# Mutating a minibinder against a Brevibacillus acyl-CoA thioesterase

The binder covered an exposed β-strand edge on its target, an acyl-CoA thioesterase from Brevibacillus, along with parts of a neighbouring helix and nearby loops. Such an edge offers backbone hydrogen bonds to a partner strand, with side chains projecting on either face.

Target sequence: MPFSPFEIRVQPEEIHDGHVNNVQYMAFLEQARQPWYHYFSRLGFRSFVARLQAEYKKEAFLGDVLLIHSSIERVGNTSFVLRQLIRNQRDELVLQAEVTFVAICARTGEKIRVPDELRQQA

Starting sequence of the 76-residue minibinder: RSELRRYPVRIDRSLDPPRGVVVDGDLEITVELLPRGFVLFAVDAATKEPAPGVDTLSAKPRGPTATVEARRRPRR

This is the structural model for those sequences.
């Protein structure tokens, strides 16, 4: 079940040279992934990041409201891709990213087939 | 407990795409630049398979370098 979008209201400490610092976007994406990590844990698996792609589309500024939409884009055998989109209060795309995870058994650390529950979310 | 590590990586802009590589023990991270973004890959340096134990990857390109951050899980 996809989660509600993660909401950020841009604060002054997140601004550098009049706009959101590029490093700050990565922190926002990671924060938005926390409910997904909890969900993976409830399904009995953990994950690690094998690949991250990020593309900046538009700047964000102080007082902007950013919504981060995260969803399963693709599921391979032992890997899957979480797509994350950041949109502002005008529904404009600010950033898009893909995070490729490898699923591992929480108990043993070995790579495992991505659970069917996660495949159904694609 | 995981620890955030930062790697200054020199970008070879003569390559297509421009890219750099850093190795920290058995972890190898490649950063490729896109016109308005980047791609990071994390692999085992010897096998080139995805490197276990990386929770977070990010990059901040800055002129001839990029700062790559990785949060690694304890191995033991």
């Amino acid at each position: 079940m996809p989660f509600s979008p993660f909401e950020i209201r841009v604060q002054p400490e997140e601004i550098h040279d009049g706009h959101v610092n590029n490093v700050q976007y990565m922190a926002f994406l990671e924060q938005a992934r926390q409910p997904w990590y909890h969900y993976f844990s409830r399904l009995g698996f953990r994950s690690f990041v094998a690949r991250l792609q990020a593309e900046y589309k538009k700047e964000a500024f102080l007082g902007d409201v950013l919504l981060i939409h995260s969803s399963i884009e693709r599921v391979g055998n032992t890997s899957f891709v979480l797509r994350q989109l950041i949109r502002n209060q005008r529904d404009e795309l600010v950033l898009q990213a893909e995070v490729t995870f490898v699923a591992i058994c929480a108990r043993t650390g070995e790579k495992i087939r991505v659970p069917d529950e996660l495949r159904q979310q694609a | 407990r995981s620890e955030l590590r930062r790697y200054p990586v020199r970008i070879d802009r003569s390559l297509d795409p421009p890219r750099g590589v850093v190795v920290d023990g058995d972890l190898e991270i490649t950063v490729e630049l896109l016109p308005r973004g980047f791609v990071l890959f994390a692999v085992d340096a010897a096998t080139k398979e995805p490197a276990p134990g990386v929770d977070t990857l990010s990059a901040k390109p800055r002129g001839p370098t990029a700062t790559v951050e990785a949060r690694r899980r304890p191995r033991r």

All structures and outcomes here were computed rather than measured, and real binding may differ. Each step was compared with the parent sequence, the best design up to that point, and its mutations were carried forward only where stated.

## Step 1: F38N+F41M

Binder F38, on strand 4, lay against target M26, L52, A54 and Y56 and paired its backbone with that A54, while binder F41 rested on target R51. Owing to F38N+F41M, the predicted complex weakened greatly. The variant could not be placed reliably. Loss of aromatic packing was a plausible cause, though the two mutations could not be separated.

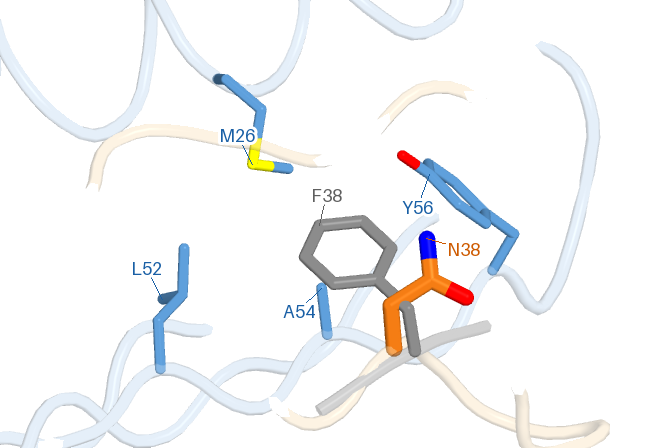
F38N overlaid on the parent's pose, with the old side chain gray, the new one orange, and target M26, L52, A54 and Y56 blue. Throughout, dashed lines are the polar contacts of just the one model drawn; the description keeps to bonds found in a majority of the models.

## Step 2: R36I

Binder R36, in a loop, hydrogen-bonded to the backbone of target Y56 and K57 and leaned on the latter. With R36I, predicted binding came out far weaker than for the parent sequence. No dependable binding arrangement emerged. A hydrophobic, β-branched residue may have suited this loop and its polar surroundings poorly.

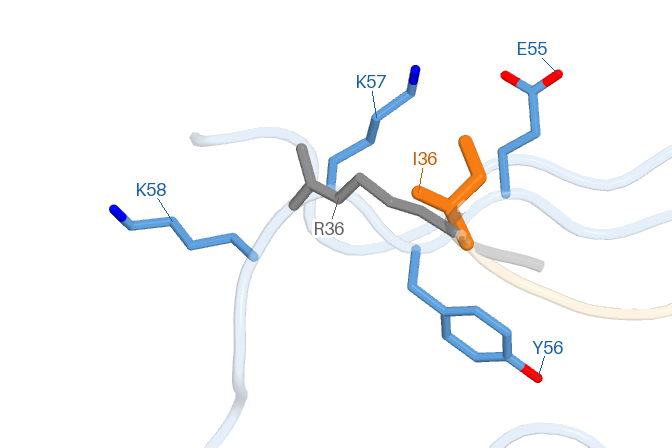
R36I beside target E55, Y56, K57 and K58.

## Step 3: R36E+V39A

Binder R36 met target Y56 and K57, and binder V39, on strand 4, touched target R51 and Q53. In the predictions, R36E+V39A appeared to be neutral.

Binder E36 kept the backbone bond to target Y56 and formed a salt bridge with target K57, but sat near the like charge of target E55. Binder A39 touched only target Q53, and binder L34 left target E55. Gains and losses may have cancelled, and arginine itself seemed dispensable at binder position 36.

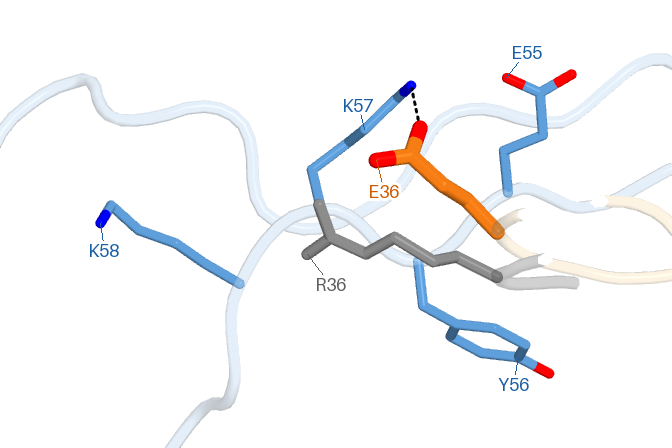
R36E beside target E55, Y56, K57 and K58.

## Step 4: F38P+V39L

Binder F38 covered the hydrophobic patch around target L52, and binder V39 faced target R51 and Q53. When F38P+V39L was introduced, binding was predicted to weaken sharply. The binder's placement became uncertain. Proline lacks both an aromatic ring and the backbone NH used in strand pairing, making it the likelier culprit, although it was not tested alone.

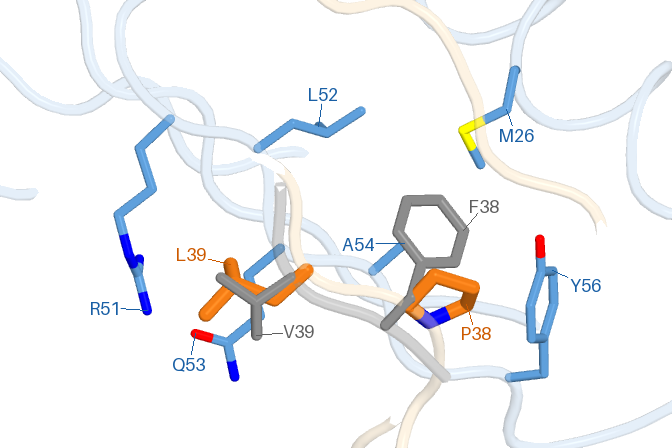
F38P+V39L overlaid on the parent's pose, near target M26, R51, L52, Q53 and Y56.

## Step 5: G37R+F38S

Binder G37, on strand 4, only grazed target A54, E55 and Y56, next to the patch held by binder F38. Summed up briefly, the prediction for G37R+F38S was much worse. There was no trustworthy complex to inspect. Small, polar serine probably could not replace the ring, though arginine may also have contributed.

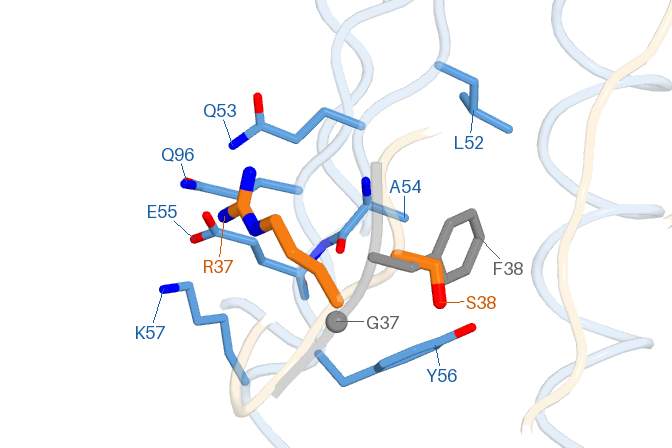
G37R+F38S overlaid on the parent's pose, along target L52 to K57.

## Step 6: F38Q

This mutation replaced only the binder ring that lay against target M26, L52, A54 and Y56. Owing to F38Q, the modelled complex weakened.

Binder Q38 kept the backbone pairing with target A54 and hydrogen-bonded to target Y56, but the ring's packing was gone, and binder L34 lost target Q53 and E55. The new hydrogen bond apparently did not repay the lost hydrophobic contact.

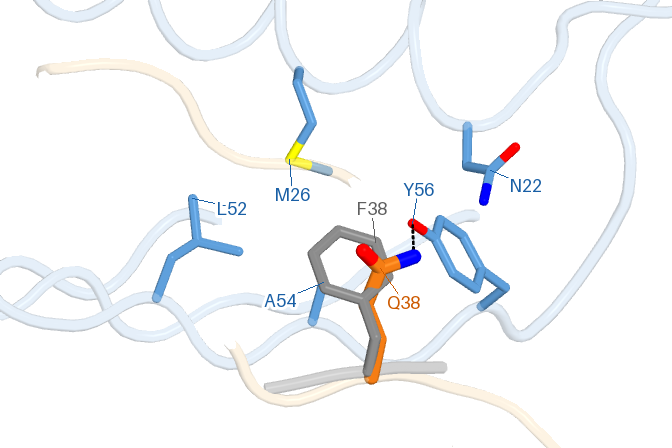
F38Q among target N22, M26, L52, A54 and Y56.

## Step 7: G37F+L57V

Binder G37 skirted target A54 to Y56, and binder L57, on strand 5, touched target L52. With G37F+L57V, computed binding came out far weaker than for the parent sequence. No reliable contacts could be read. Either crowding at binder position 37 or the shorter reach of valine could have been responsible.

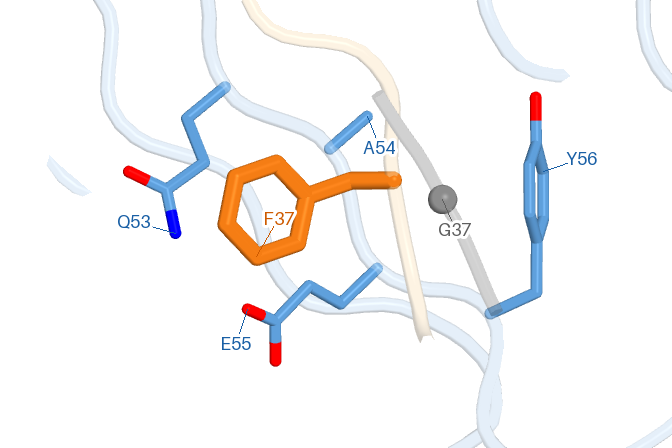
G37F overlaid on the parent's pose, beside target Q53, A54, E55 and Y56.

## Step 8: F41D+T56L

Binder F41 rested on target R51, while binder T56, on strand 5, scarcely reached target E30. F41D+T56L appeared to boost predicted binding greatly, and both mutations entered the parent sequence.

Binder D41 made little contact, but binder L56 paired its backbone with target V49 and packed against target V49, A50 and R51. Binder D55 gained a hydrogen bond to the target V49 backbone, binder R71 a salt bridge with target E30, and binder R73 contact with target F48. Binder L34 and P50 lost some packing. Closer seating of strand 5 along the target edge was the likely reason, though neither mutation could be credited alone.

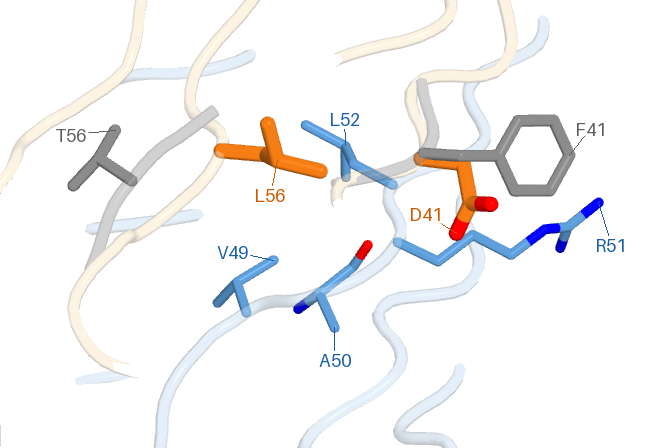
F41D+T56L near target V49, A50, R51 and L52, with the old binder overlaid on the new pose.

## Step 9: P52L

Binder P52, in the loop before strand 5, touched target F48. When P52L was introduced, binding was predicted to improve, and the mutation was carried forward.

Binder L52 reached target V102 and K111 as well as F48. Binder A42 settled against target A50, while binder V39 left target R51. The longer hydrophobic side chain probably covered this second patch more fully.

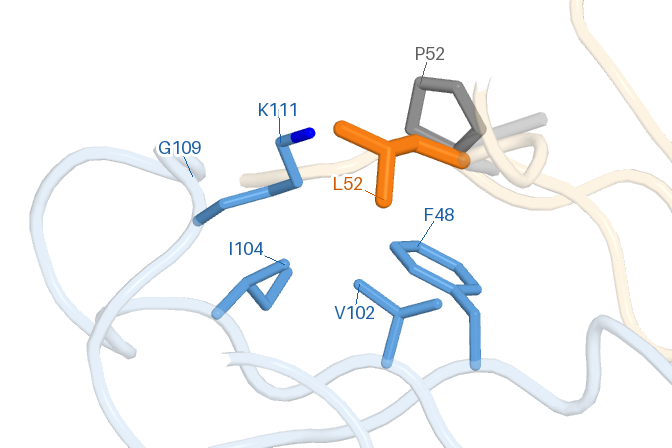
P52L among target F48, V102, I104, G109 and K111.

## Step 10: L56Y

Binder L56 paired with the backbone of target V49 and lay on target A50 and R51. In a word, the prediction for L56Y was worse.

The binder's new tyrosine contacted target M26 and E30 on the helix instead, and the backbone bond disappeared. Binder L52 also lost target F48, and binder E49 its salt bridge with target K111. The ring may have been too large to sit along the strand edge.

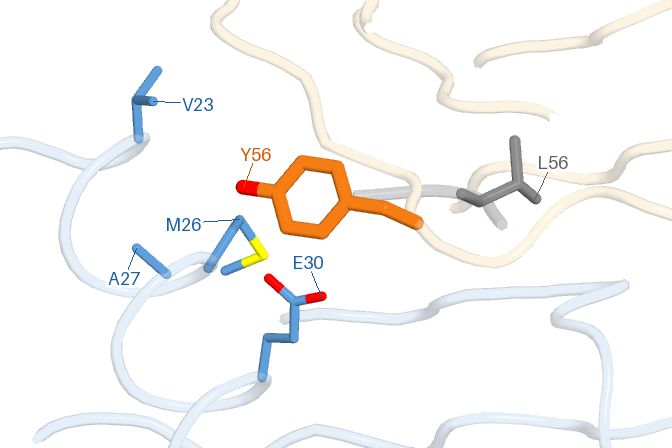
L56Y near target V23, M26, A27 and E30, with the old binder overlaid on the new pose.

## Step 11: D55F

Binder D55, on strand 5, hydrogen-bonded to the backbone of target V49. Owing to D55F, the predicted complex weakened severely.

Binder F55 merely brushed target Y37, F48 and V49. The aspartate's bond was lost, as was the backbone pairing of binder L56 with target V49. This suggested that the small polar residue helped hold strand 5 in place.

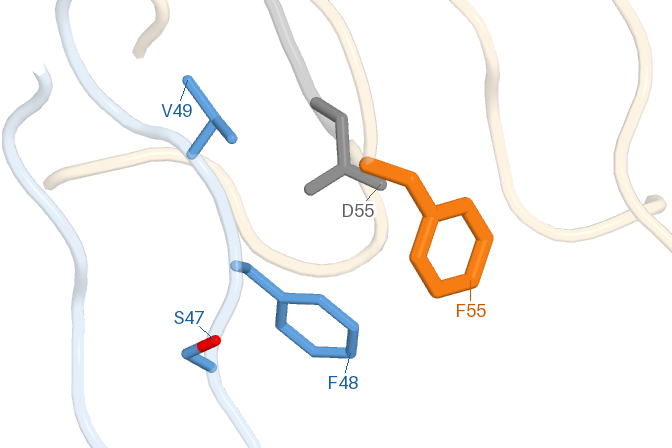
D55F beside target S47, F48 and V49.

## Step 12: G37W

Binder G37 had only glancing contact with target A54, E55 and Y56. With G37W, predicted binding came out about equal to that of the parent sequence.

Binder W37 lay on target E55 while binder L34 lost that contact, seemingly an even trade. The tolerance for bulk hinted that F38S and L57V had caused the losses in steps 5 and 7, though both the parent and the residue at binder position 37 differed.

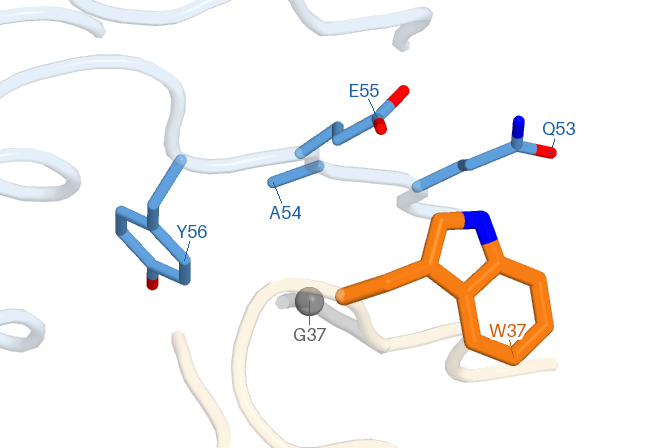
G37W beside target Q53, A54, E55 and Y56.

## Step 13: V39E+L56P

Binder V39 touched target Q53, and binder L56 ran along target V49 to R51. In the model, V39E+L56P appeared to compromise binding.

Binder E39 formed a salt bridge with target R51, while binder P56 touched target V49 without a backbone bond. Proline cannot donate such a bond, and its loss may have outweighed the new charge pair, but the effects were not isolated.

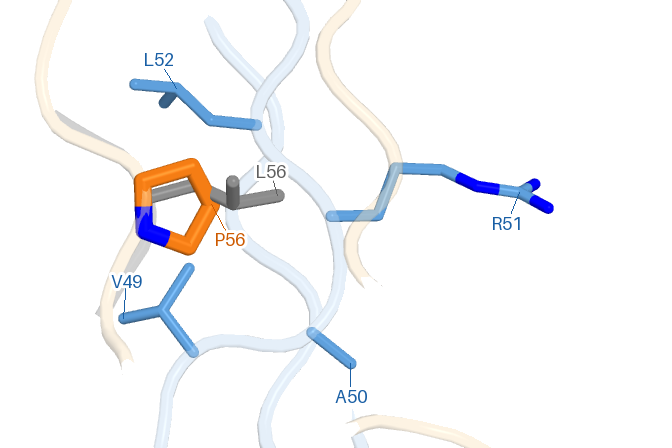
L56P beside target V49, A50, R51 and L52.

## Step 14: F38Q

Binder F38 still covered target M26, L52, A54 and Y56 in the parent carrying F41D+P52L+T56L. When F38Q was introduced here, binding was predicted to weaken drastically. Unlike in step 6, the binder found no convincing position. The contacts gained elsewhere apparently could not stand in for the ring.

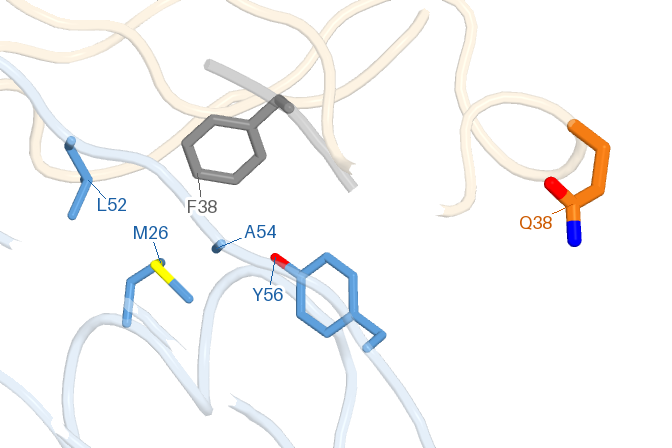
F38Q overlaid on the parent's pose, among target M26, L52, A54 and Y56.

## Step 15: F38W

A larger aromatic replaced binder F38 on the same patch around target L52. Put briefly, the prediction for F38W was far worse.

Binder W38 touched target F3 instead, and binder A42, L52 and R73 each lost a contact. The indole probably did not fit the patch and displaced the binder, so shape seemed to matter along with hydrophobicity.

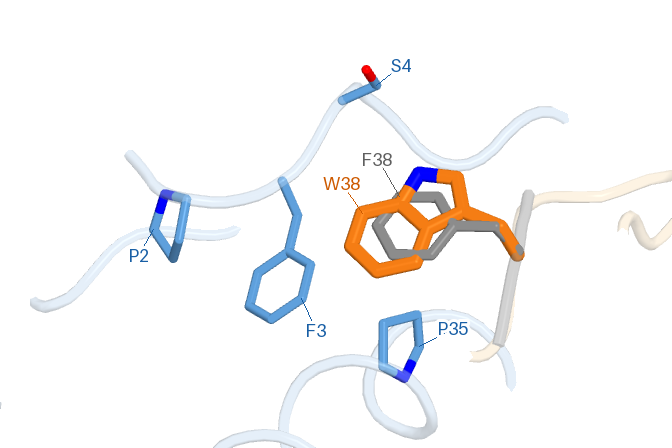
F38W near target P2, F3, S4 and P35, with the old binder overlaid on the new pose.

## Step 16: V54M

In this parent, binder V54 on strand 5 only skimmed target F48 and V49. After V54M, the predicted complex stayed about as strong as before. Methionine made equally little contact, and binder A42 lost its packing on target A50. The side chain at binder position 54 probably contributed little to the interface.

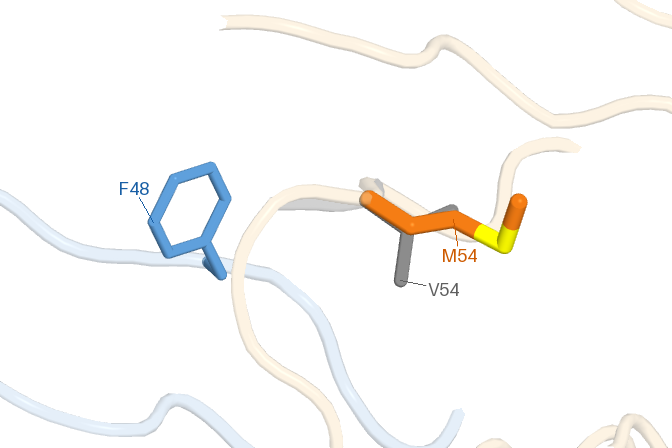
V54M beside target F48.

## Step 17: L56V

Binder L56 bonded to the target V49 backbone and rested on target A50 and R51. With L56V, modelled binding came out about level with the parent sequence, which was retained.

Binder V56 kept the backbone bond and touched target V49 and R51, and binder V39 and D41 also gained contact with that R51. A smaller aliphatic residue seemed sufficient as long as the strand pairing survived.

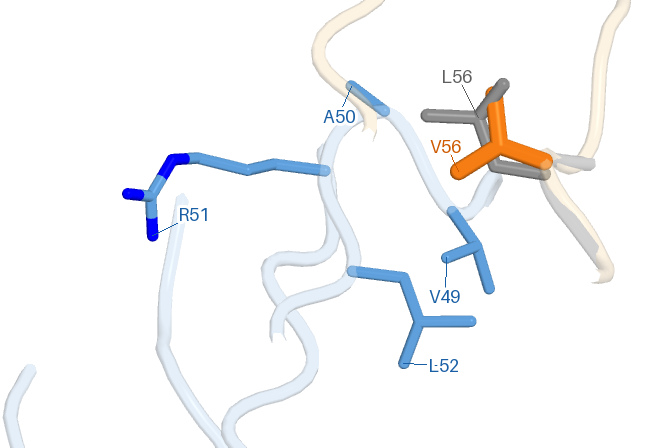
L56V beside target V49, A50, R51 and L52.

## The resulting design: F41D+P52L+T56L

The best design in the series was the one from step 9, which was predicted to bind far better than the start.

Final sequence: RSELRRYPVRIDRSLDPPRGVVVDGDLEITVELLPRGFVLDAVDAATKEPALGVDLLSAKPRGPTATVEARRRPRR

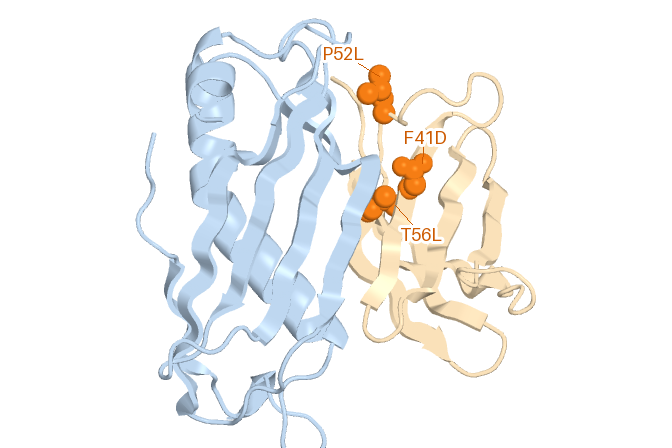
The whole final complex, with the target pale blue, the binder pale orange and the side chains of F41D+P52L+T56L as orange spheres.

## What this target wanted from a binder

The predictions favored backbone pairing along the target's strand edge, with binder positions 36, 38, 40, 42 and 56 bonded to target Y56, A54, L52, A50 and V49, respectively. They also favored covering two hydrophobic patches: phenylalanine at binder 38 against target M26, L52, A54 and Y56, and leucine at binder 52 against target F48 and V102. On binder strand 5, they preferred a hydrogen-bonding aspartate at 55 and an aliphatic leucine or valine at 56. Binder position 36 accepted long polar residues of either charge, while 37, 39 and 54 each tolerated a substitution without gain.

In the binder, the predictions argued against replacing F38 with either a polar residue or a larger ring, and against isoleucine at 36, phenylalanine at 55 and tyrosine at 56. Both variants with proline at a backbone-pairing position also fared worse, though each carried a second mutation. Added hydrophobic bulk was favored only where it reached target surface and left the strand pairing intact.